# Editing an antibody against a HypC/HybG/HupF chaperone

The target is a bacterial hydrogenase formation chaperone of the HypC/HybG/HupF family.

Target sequence: MCLAVPGKIISIDSEQDAMFRIAKVSFDGVVKEVNLAMLPEAKIDDYVLVHVGSAISIVDEEDALFTLDILKKLDMEGLKEGELSEPEAD

Starting antibody Fv, with heavy and light chains each numbered sequentially: VH: EVQLVQSGAEVKKPGASVKVSCKASGYTFTNYFMHWVRQAPGQGLEWIGYILIFNGPTTYRRKFQGRVTMTADTSTSTVYMELSSLRSEDTAVYYCARQDFGDSHKFYWGQGTLVTVSS VL: DVQVTQSPSSLSASVGDRVTITCRSSQSLVSKFGTNRLSWYLHKPGKAPQLLIYEASSRESGVPDRFSGSGSGTDFTLTISSLQPEDFATYYCQQLLQTPLTFGQGTKVEIK

Folding the sequences together gives this model.
């Protein structure tokens, strides 16, 4: 159903509690806040798959970059809208 | 939007347990934190803890550790808080409060459940 | 644990009055990302708490502009510029920097 989007962890706000493991994650230059509560082992520079504001898994850098490249190409081929970057809630 | 409906008022004896439910309306299947907050008569708001509803951790305030258990049934969109070994000072209105990942300052509150502990 | 302390515990005021409530934290509430992790709530008996202000000074959607928040670090203020009949309630500050999440003891605003 939902497409998880890979991004790179740039910084982490706090390691004190799972709830406050909030990161700035870069999606090919676009930075968003992402919760790392499900990934206690995630660290800066890791690539993570993100779904609805939550990181759900750590992924290999090569796979992440490949996926991002594919997503960029789909967006550049003039799909009706750039939905990947839209706040499609839920 | 998200609406949370809690179970009805409960009257309990000291030493018993109570289990309060909090059901989310609508058909969402995204992960979130469910917090529980209580207010005893004449007192302020007191945070009890949270559960991350999909395979996630719980965190309980130290004073409740060992007496509180939070669980989730994702098939029914219902979260439970059970408080055991009840004392009279546990008399309070108990609120559930949902916190979605994308907007960490915003909570969606249930209507509250009065739990009365009396002999 | 992070403690937050409100002042005053209660006050009496008339419609139209300017009301100021303070909240002091035992440590800075500024996150690593530079935001003040403090919220203000209004709470009436029989109703759920209502968010007024988040991140110390940002007004929640739908909240009248007579409510404002200010302060940074450890000292925070909620101001009601002209008190209305619906504003008689108990107000709470809450820190959201770390668990346990903690509330101030509340400030009851009563009609004079």
């Amino acid at each position: 159903m939902c497409l998880a989007v890979p991004g790179k962890i740039i910084s982490i706000d706090s390691e004190q509690d799972a709830m406050f493991r909030i990161a700035k994650v870069s999606f090919d230059g676009v930075v968003k806040e992402v919760n790392l509560a499900m990934l206690p082992e995630a660290k800066i520079d890791d690539y993570v798959l993100v779904h609805v504001g939550s990181a759900i898994s750590i992924v290999d850098e090569e796979d992440a970059l490949f996926t991002l490249d594919i997503l960029k190409k789909l967006d550049m081929e003039g799909l009706k809208e750039g939905e990947l970057s839209e706040p499609e809630a839920d | 939007e998200v609406q949370l409906v809690q179970s009805g008022a409960e009257v309990k004896k000291p030493g018993a347990s109570v289990k309060v439910s909090c059901k989310a309306s609508g058909y969402t299947f995204t992960n979130y934190f469910m917090h529980w907050v209580r207010q005893a008569p004449g007192q302020g708001l007191e945070w009890i803890g949270y559960i991350l509803i999909f395979n996630g951790p719980t965190t309980y305030r130290r004073k409740f550790q060992g007496r509180v258990t939070m669980t989730a049934d994702t098939s029914t969109s219902t979260v439970y808080m059970e408080l055991s070994s009840l004392r009279s000072e546990d008399t309070a209105v108990y609120y559930c409060a949902r916190q979605d990942f994308g907007d960490s300052h915003k909570f969606y509150w249930g209507q509250g459940t009065l739990v009365t502990v009396s002999s | 644990d992070v403690q937050v302390t409100q002042s005053p515990s209660s006050l009496s005021a008339s419609v139209g009055d300017r009301v100021t409530i303070t909240c002091r934290s035992s440590q800075s509430l500024v996150s690593k990302f530079g935001t003040n992790r403090l919220s203000w709530y209004l709470h009436k008996p029989g109703k759920a708490p209502q968010l007024l202000i988040y991140e110390a000074s940002s007004r929640e959607s739908g909240v009248p502009d007579r409510f404002s928040g200010s302060g940074s670090g450890t000292d925070f203020t909620l101001t009601i510029s002209s008190l209305q009949p619906e504003d008689f309630a108990t107000y709470y500050c809450q820190q959201l920097l770390q668990t346990p999440l903690t509330f101030g003891q509340g400030t009851k605003v009563e009609i004079k």

Every structure and every effect on binding described here is a computational prediction, with no measurement behind it.

## The heavy chain loops

What do heavy Pro57 to Lys in CDR-H2 and heavy Ser104 to Arg in CDR-H3 do together? Predicted affinity rises. Ser104 has no lasting contact, whereas the long, positive arginine lies against target Ile22 and forms a salt bridge with target Glu33. Lys57 settles against target Ala18, which the proline only grazes.

Elsewhere, heavy Phe54 and Phe101 reach target Met38 and heavy Thr59 gains a hydrogen bond to target Asp17, while heavy Tyr50 loses one to the backbone of target Met19. Either edit could account for the gain, and both carry forward into the new parent, the best design so far.

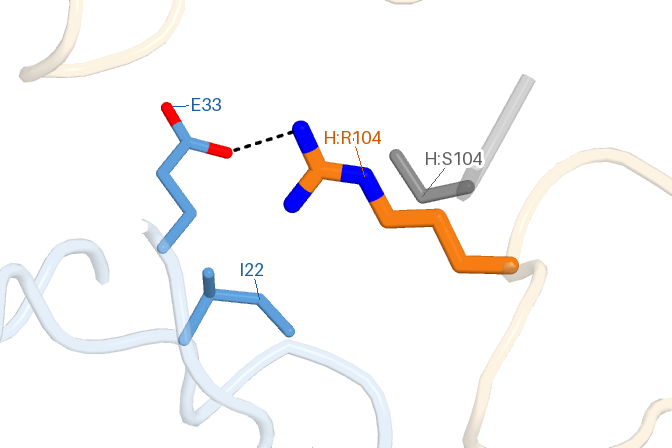
Heavy Ser104 to Arg beside target Ile22 and Glu33, with the old side chain gray, the new one orange and the target's residues blue. These views use one predicted model apiece and draw its polar contacts as dashes; some don't hold up in repeat predictions, and the text doesn't count them.

How does the parent take heavy Phe33 to Tyr in CDR-H1 with heavy Phe101 to Ser in CDR-H3? Predicted binding is far weaker, and no reliable pose emerges. In the parent, Phe33 covers target Ala18 and Met19, and Phe101 spans target Asn35, Ala37, Met38 and Ser54. Both edits make nonpolar contact residues more polar, and serine is probably too small to replace a ring.

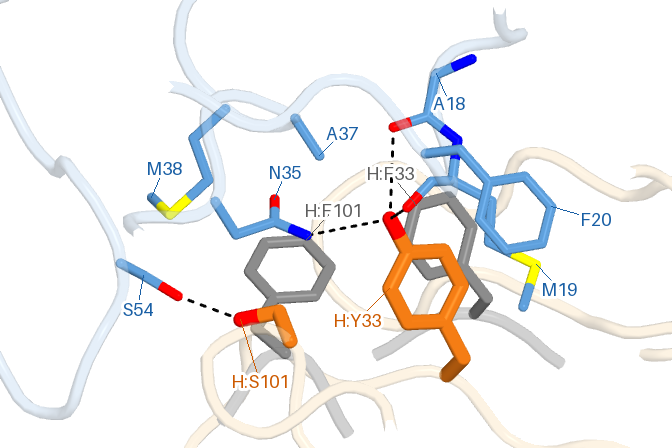
Heavy Phe33 to Tyr and Phe101 to Ser, with target Ala18, Met19, Asn35 and Met38.

What about heavy Tyr50 to Leu, alone in CDR-H2? Predicted affinity falls sharply, and the antibody cannot be placed with confidence. The tyrosine hydrogen-bonds to target Asp17 while resting against both that residue and target Met19. Leucine is hydrophobic but offers neither the hydroxyl nor the flat ring.

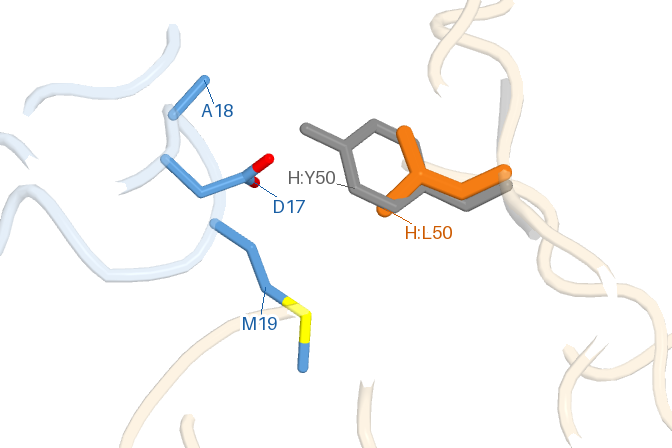
Heavy Tyr50 to Leu, laid onto the parent's pose near target Asp17, Ala18 and Met19.

How does heavy Tyr50 to Met compare with the parent? It underperforms badly in silico, again without a dependable pose. Methionine is more flexible than leucine, but it cannot donate a hydrogen bond to target Asp17 either. Together, these designs suggest that hydrophobic bulk is not enough here.

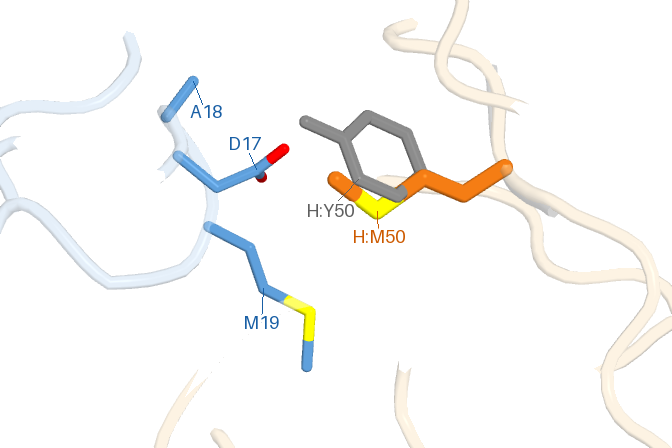
Heavy Tyr50 to Met, overlaid on the parent's pose with target Asp17, Ala18 and Met19.

## Both chains around the target's Asp17 loop

What follows from heavy Phe33 to Val with light Leu97 to Trp in CDR-L3? The predicted effect is strongly negative, leaving the pose unresolved. Valine may be too short to cover target Ala18 and Met19 as the phenylalanine does. Tryptophan also adds considerable bulk where Leu97 just brushes target Phe20, so either edit could be responsible.

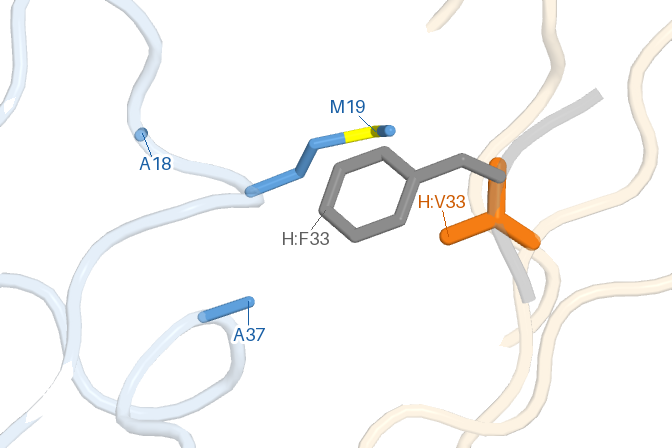
Heavy Phe33 to Val, with target Ala18, Met19 and Ala37.

Do heavy Leu52 to Ser in CDR-H2 and light Ser31 to Arg in CDR-L1 make a difference? Predicted affinity is much lower, with no trustworthy pose. In the parent, Leu52 only skims target Ala37, and Ser31 does the same with target Asp13. Such faint contacts do not explain so large a loss.

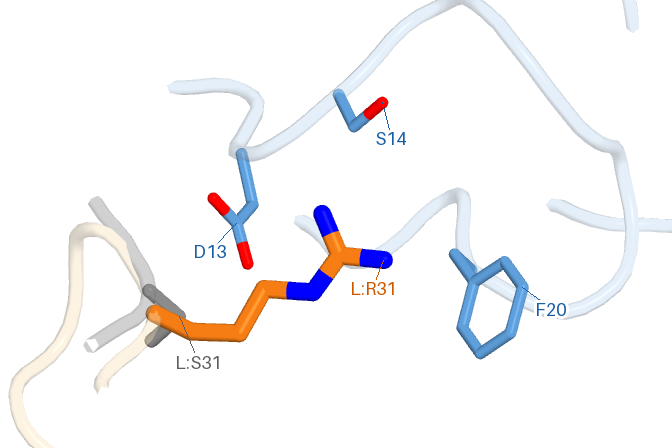
Light Ser31 to Arg, with target Asp13, Ser14 and Phe20.

What happens with heavy Phe33 to Trp plus heavy Thr59 to Asn in CDR-H2? Predicted binding is much weaker, and the complex has no settled arrangement. The larger ring may crowd target Ala18 and Met19, while asparagine may miss threonine's hydrogen bond to target Asp17. Each replacement of heavy Phe33 has come with another edit, so the case for phenylalanine is suggestive only.

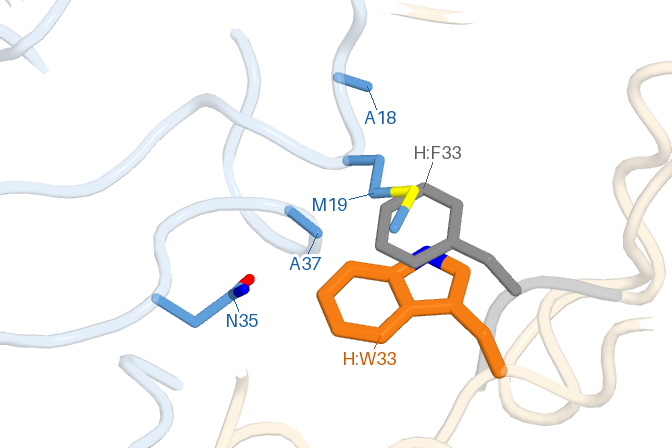
Heavy Phe33 to Trp, with target Ala18, Met19, Asn35 and Ala37.

How do heavy Leu52 to Phe, light Arg37 to Lys in CDR-L1 and light Thr99 to Gly in CDR-L3 fare together? Predicted affinity falls steeply, and the pose is uncertain. In this parent, Leu52 hardly meets the target and Arg37 has no consistent partner on it. Thr99, however, hydrogen-bonds to target Gln16 and Asp17 and leans on target Phe20. Glycine removes that side chain and may loosen the loop, though its share of the loss is unknown.

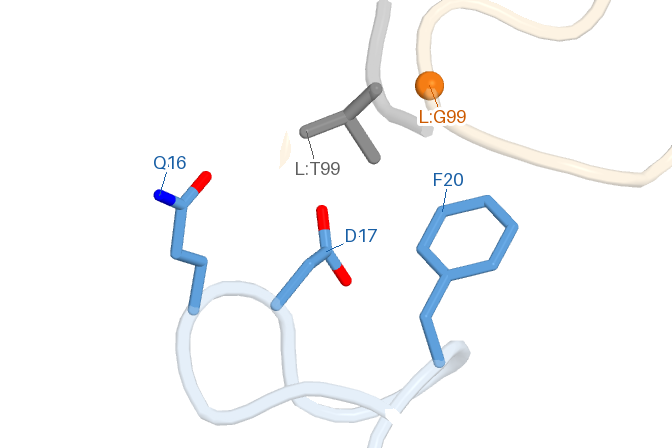
Light Thr99 to Gly, with target Gln16, Asp17 and Phe20.

What does heavy Thr59 to Arg do by itself? Predicted binding is stronger. Threonine's hydrogen bond to target Asp17 becomes a salt bridge, and pairing a positive charge with that carboxylate is the likely reason for the gain. This design becomes the parent.

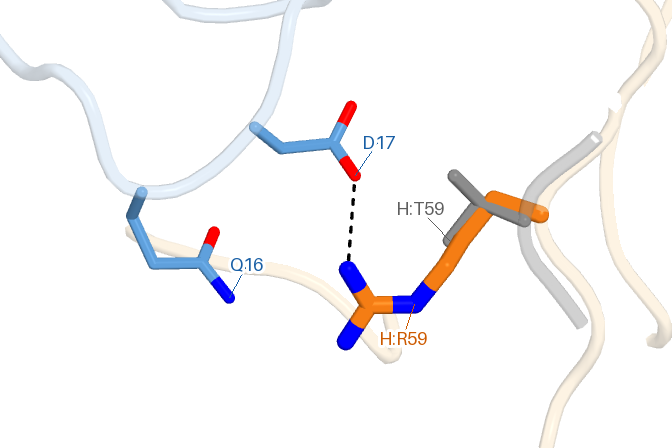
Heavy Thr59 to Arg, with target Gln16 and Asp17.

## The light chain loops

What comes of light Phe33 to Tyr, Ser61 to Lys and Gln98 to Leu, in CDR-L1, L2 and L3 respectively? The design underperforms heavily in silico and yields no reliable pose. Phe33 nestles among target Ser11, Ile12, Asp13, Ile22, Ala23 and Lys24, where an added hydroxyl may fit poorly. Gln98 rests on target Gln16, so its replacement could matter too, while Ser61 has no regular contact.

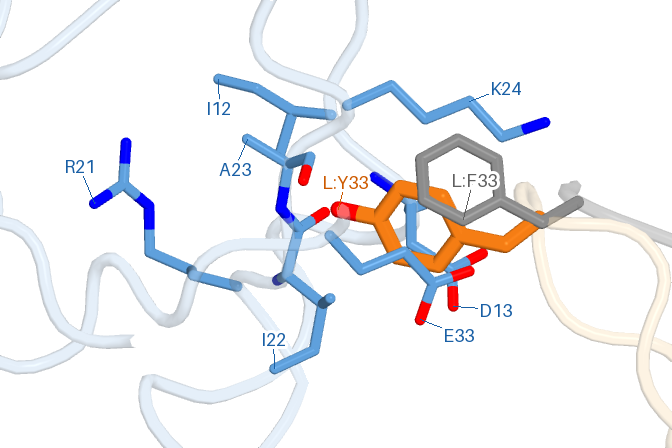
Light Phe33 to Tyr, laid onto the parent's pose among target Ile12, Asp13, Ile22, Ala23 and Lys24.

And heavy Tyr50 to Asn, heavy Phe101 to Ser and light Phe33 to Asn? Predicted affinity is far lower, with no convincing placement of the antibody. Small polar groups replace the rings that cover target Met19, Met38 and Ile22 respectively, probably stripping away much of the interface's packing.

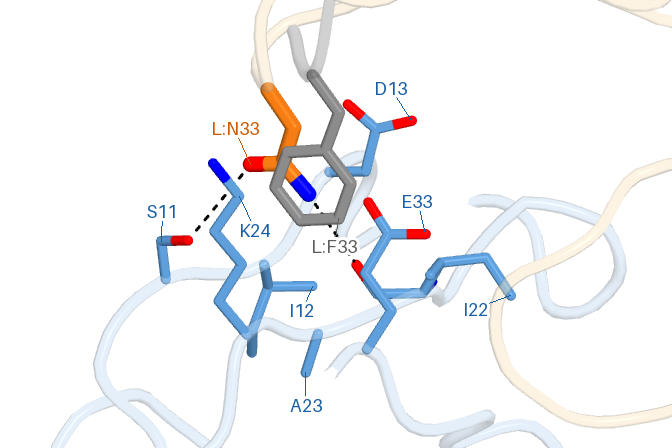
Light Phe33 to Asn, with target Ser11, Ile12, Asp13, Ile22, Ala23 and Lys24.

What is the result of heavy Gln99 to Met in CDR-H3 with light Ser31 to Asn? The predicted effect is large and negative. Methionine presses against target Met19, which the glutamine only grazes, and Asn31 brushes target Glu33 as well as the serine's neighbour, target Asp13. But the pose shifts: light Phe33 reaches target Glu33, while light Gln98 and Thr99 lose their packing and hydrogen bonds, respectively, with target Gln16. Those losses may outweigh the new contacts.

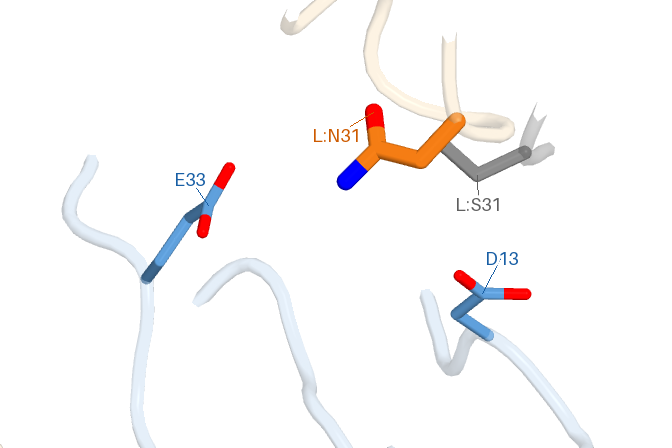
Light Ser31 to Asn, with target Asp13 and Glu33.

How does CDR-L3 respond to light Leu97 to Arg and Gln98 to Tyr? Predicted affinity is about the same, and the parent stays. Arg97 keeps leucine's faint contact with target Phe20 and also skims target Ser14 and Gln16. Tyr98 only brushes target Gln16 and Phe20, where glutamine sits closely against the former. Light Leu101 gains packing on target Phe20, perhaps offsetting the side-chain hydrogen bonds that light Thr99 loses to target Gln16 and Asp17.

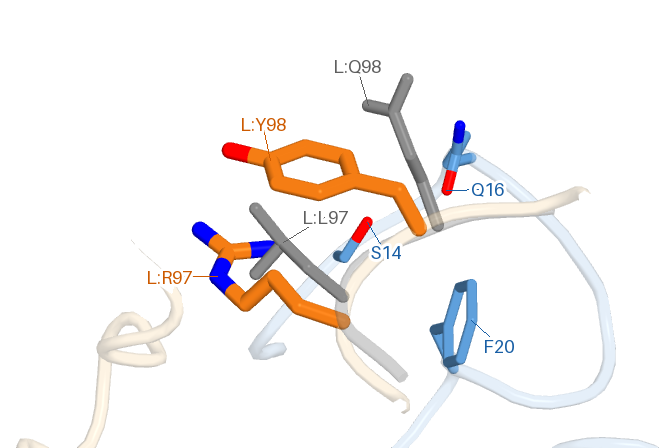
Light Leu97 to Arg and Gln98 to Tyr, with target Ser14, Gln16 and Phe20.

## Around target Met38 and Phe20

What does heavy Asn31 to Trp do in CDR-H1? Predicted binding is far weaker. Asparagine lies just within reach of target Met38 and Ser54, and tryptophan makes fuller contact with Met38. The contacts leave this loss unexplained, a reminder that extra packing need not improve a design.

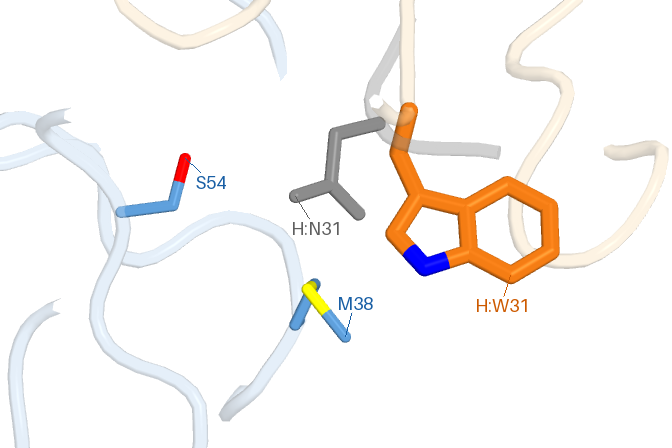
Heavy Asn31 to Trp, with target Met38 and Ser54.

What about heavy Phe101 to Leu, heavy Arg104 to Ile and light Thr99 to Val? Predicted affinity is higher, and all three edits are kept. Leu101 retains target Asn35 and Met38, trades target Ala37 for Ser54, and adds a backbone hydrogen bond to Asn35. Ile104 gives up the salt bridge with target Glu33 but covers target Phe20 as well as Ile22.

Val99, shaped much like threonine, keeps the backbone hydrogen bond to target Gln16 and the packing on target Asp17, while losing the side-chain hydrogen bonds and the contact with target Phe20. Heavy Gln99 now meets target Met19, and light Leu96 meets target Phe20. A better nonpolar fit may repay the lost polar contacts, though no single edit can take the credit.

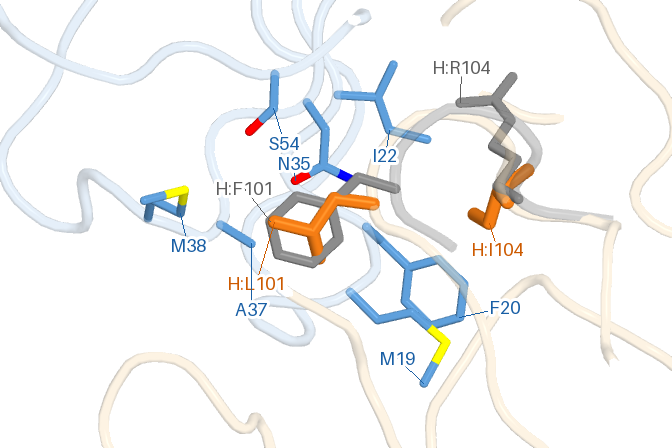
Heavy Phe101 to Leu and Arg104 to Ile, with target Phe20, Ile22, Asn35, Met38 and Ser54.

## The whole interface

That design is the best overall: VH: EVQLVQSGAEVKKPGASVKVSCKASGYTFTNYFMHWVRQAPGQGLEWIGYILIFNGKTRYRRKFQGRVTMTADTSTSTVYMELSSLRSEDTAVYYCARQDLGDIHKFYWGQGTLVTVSS VL: DVQVTQSPSSLSASVGDRVTITCRSSQSLVSKFGTNRLSWYLHKPGKAPQLLIYEASSRESGVPDRFSGSGSGTDFTLTISSLQPEDFATYYCQQLLQVPLTFGQGTKVEIK

It differs from the start by heavy Pro57 to Lys, Thr59 to Arg, Phe101 to Leu and Ser104 to Ile, plus light Thr99 to Val. Its predicted binding is far stronger than the start's, and its interface is modelled with moderate confidence.

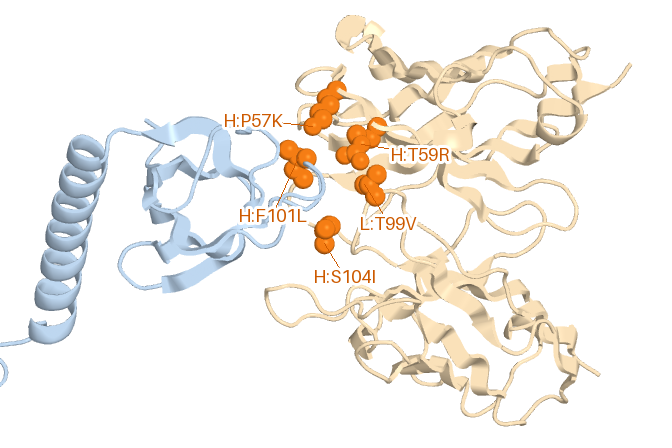
The final complex, with the target pale blue, the binder pale orange and side chains that differ from the start as orange spheres.

The predictions favor nonpolar cover for the target's hydrophobic residues: heavy Phe33 on Met19, light Phe33 among the residues around Ile12 and Ile22, heavy Leu101 on Met38, and heavy Ile104 on Phe20 and Ile22. They also favor partners for its acidic groups. Single edits give the clearest evidence at target Asp17, which suits the hydroxyl-bearing ring of heavy Tyr50 and the positive charge of heavy Arg59. In the best design, light Arg37 also pairs with target Asp13, and CDR-L3 holds target Gln16 with a small branched residue at light position 99.

The predictions argue against leucine or methionine at heavy position 50 and tryptophan at heavy position 31. Less certainly, since these edits come in combinations, they discourage replacing either chain's Phe33, shrinking heavy position 101 to serine, or putting glycine at light position 99.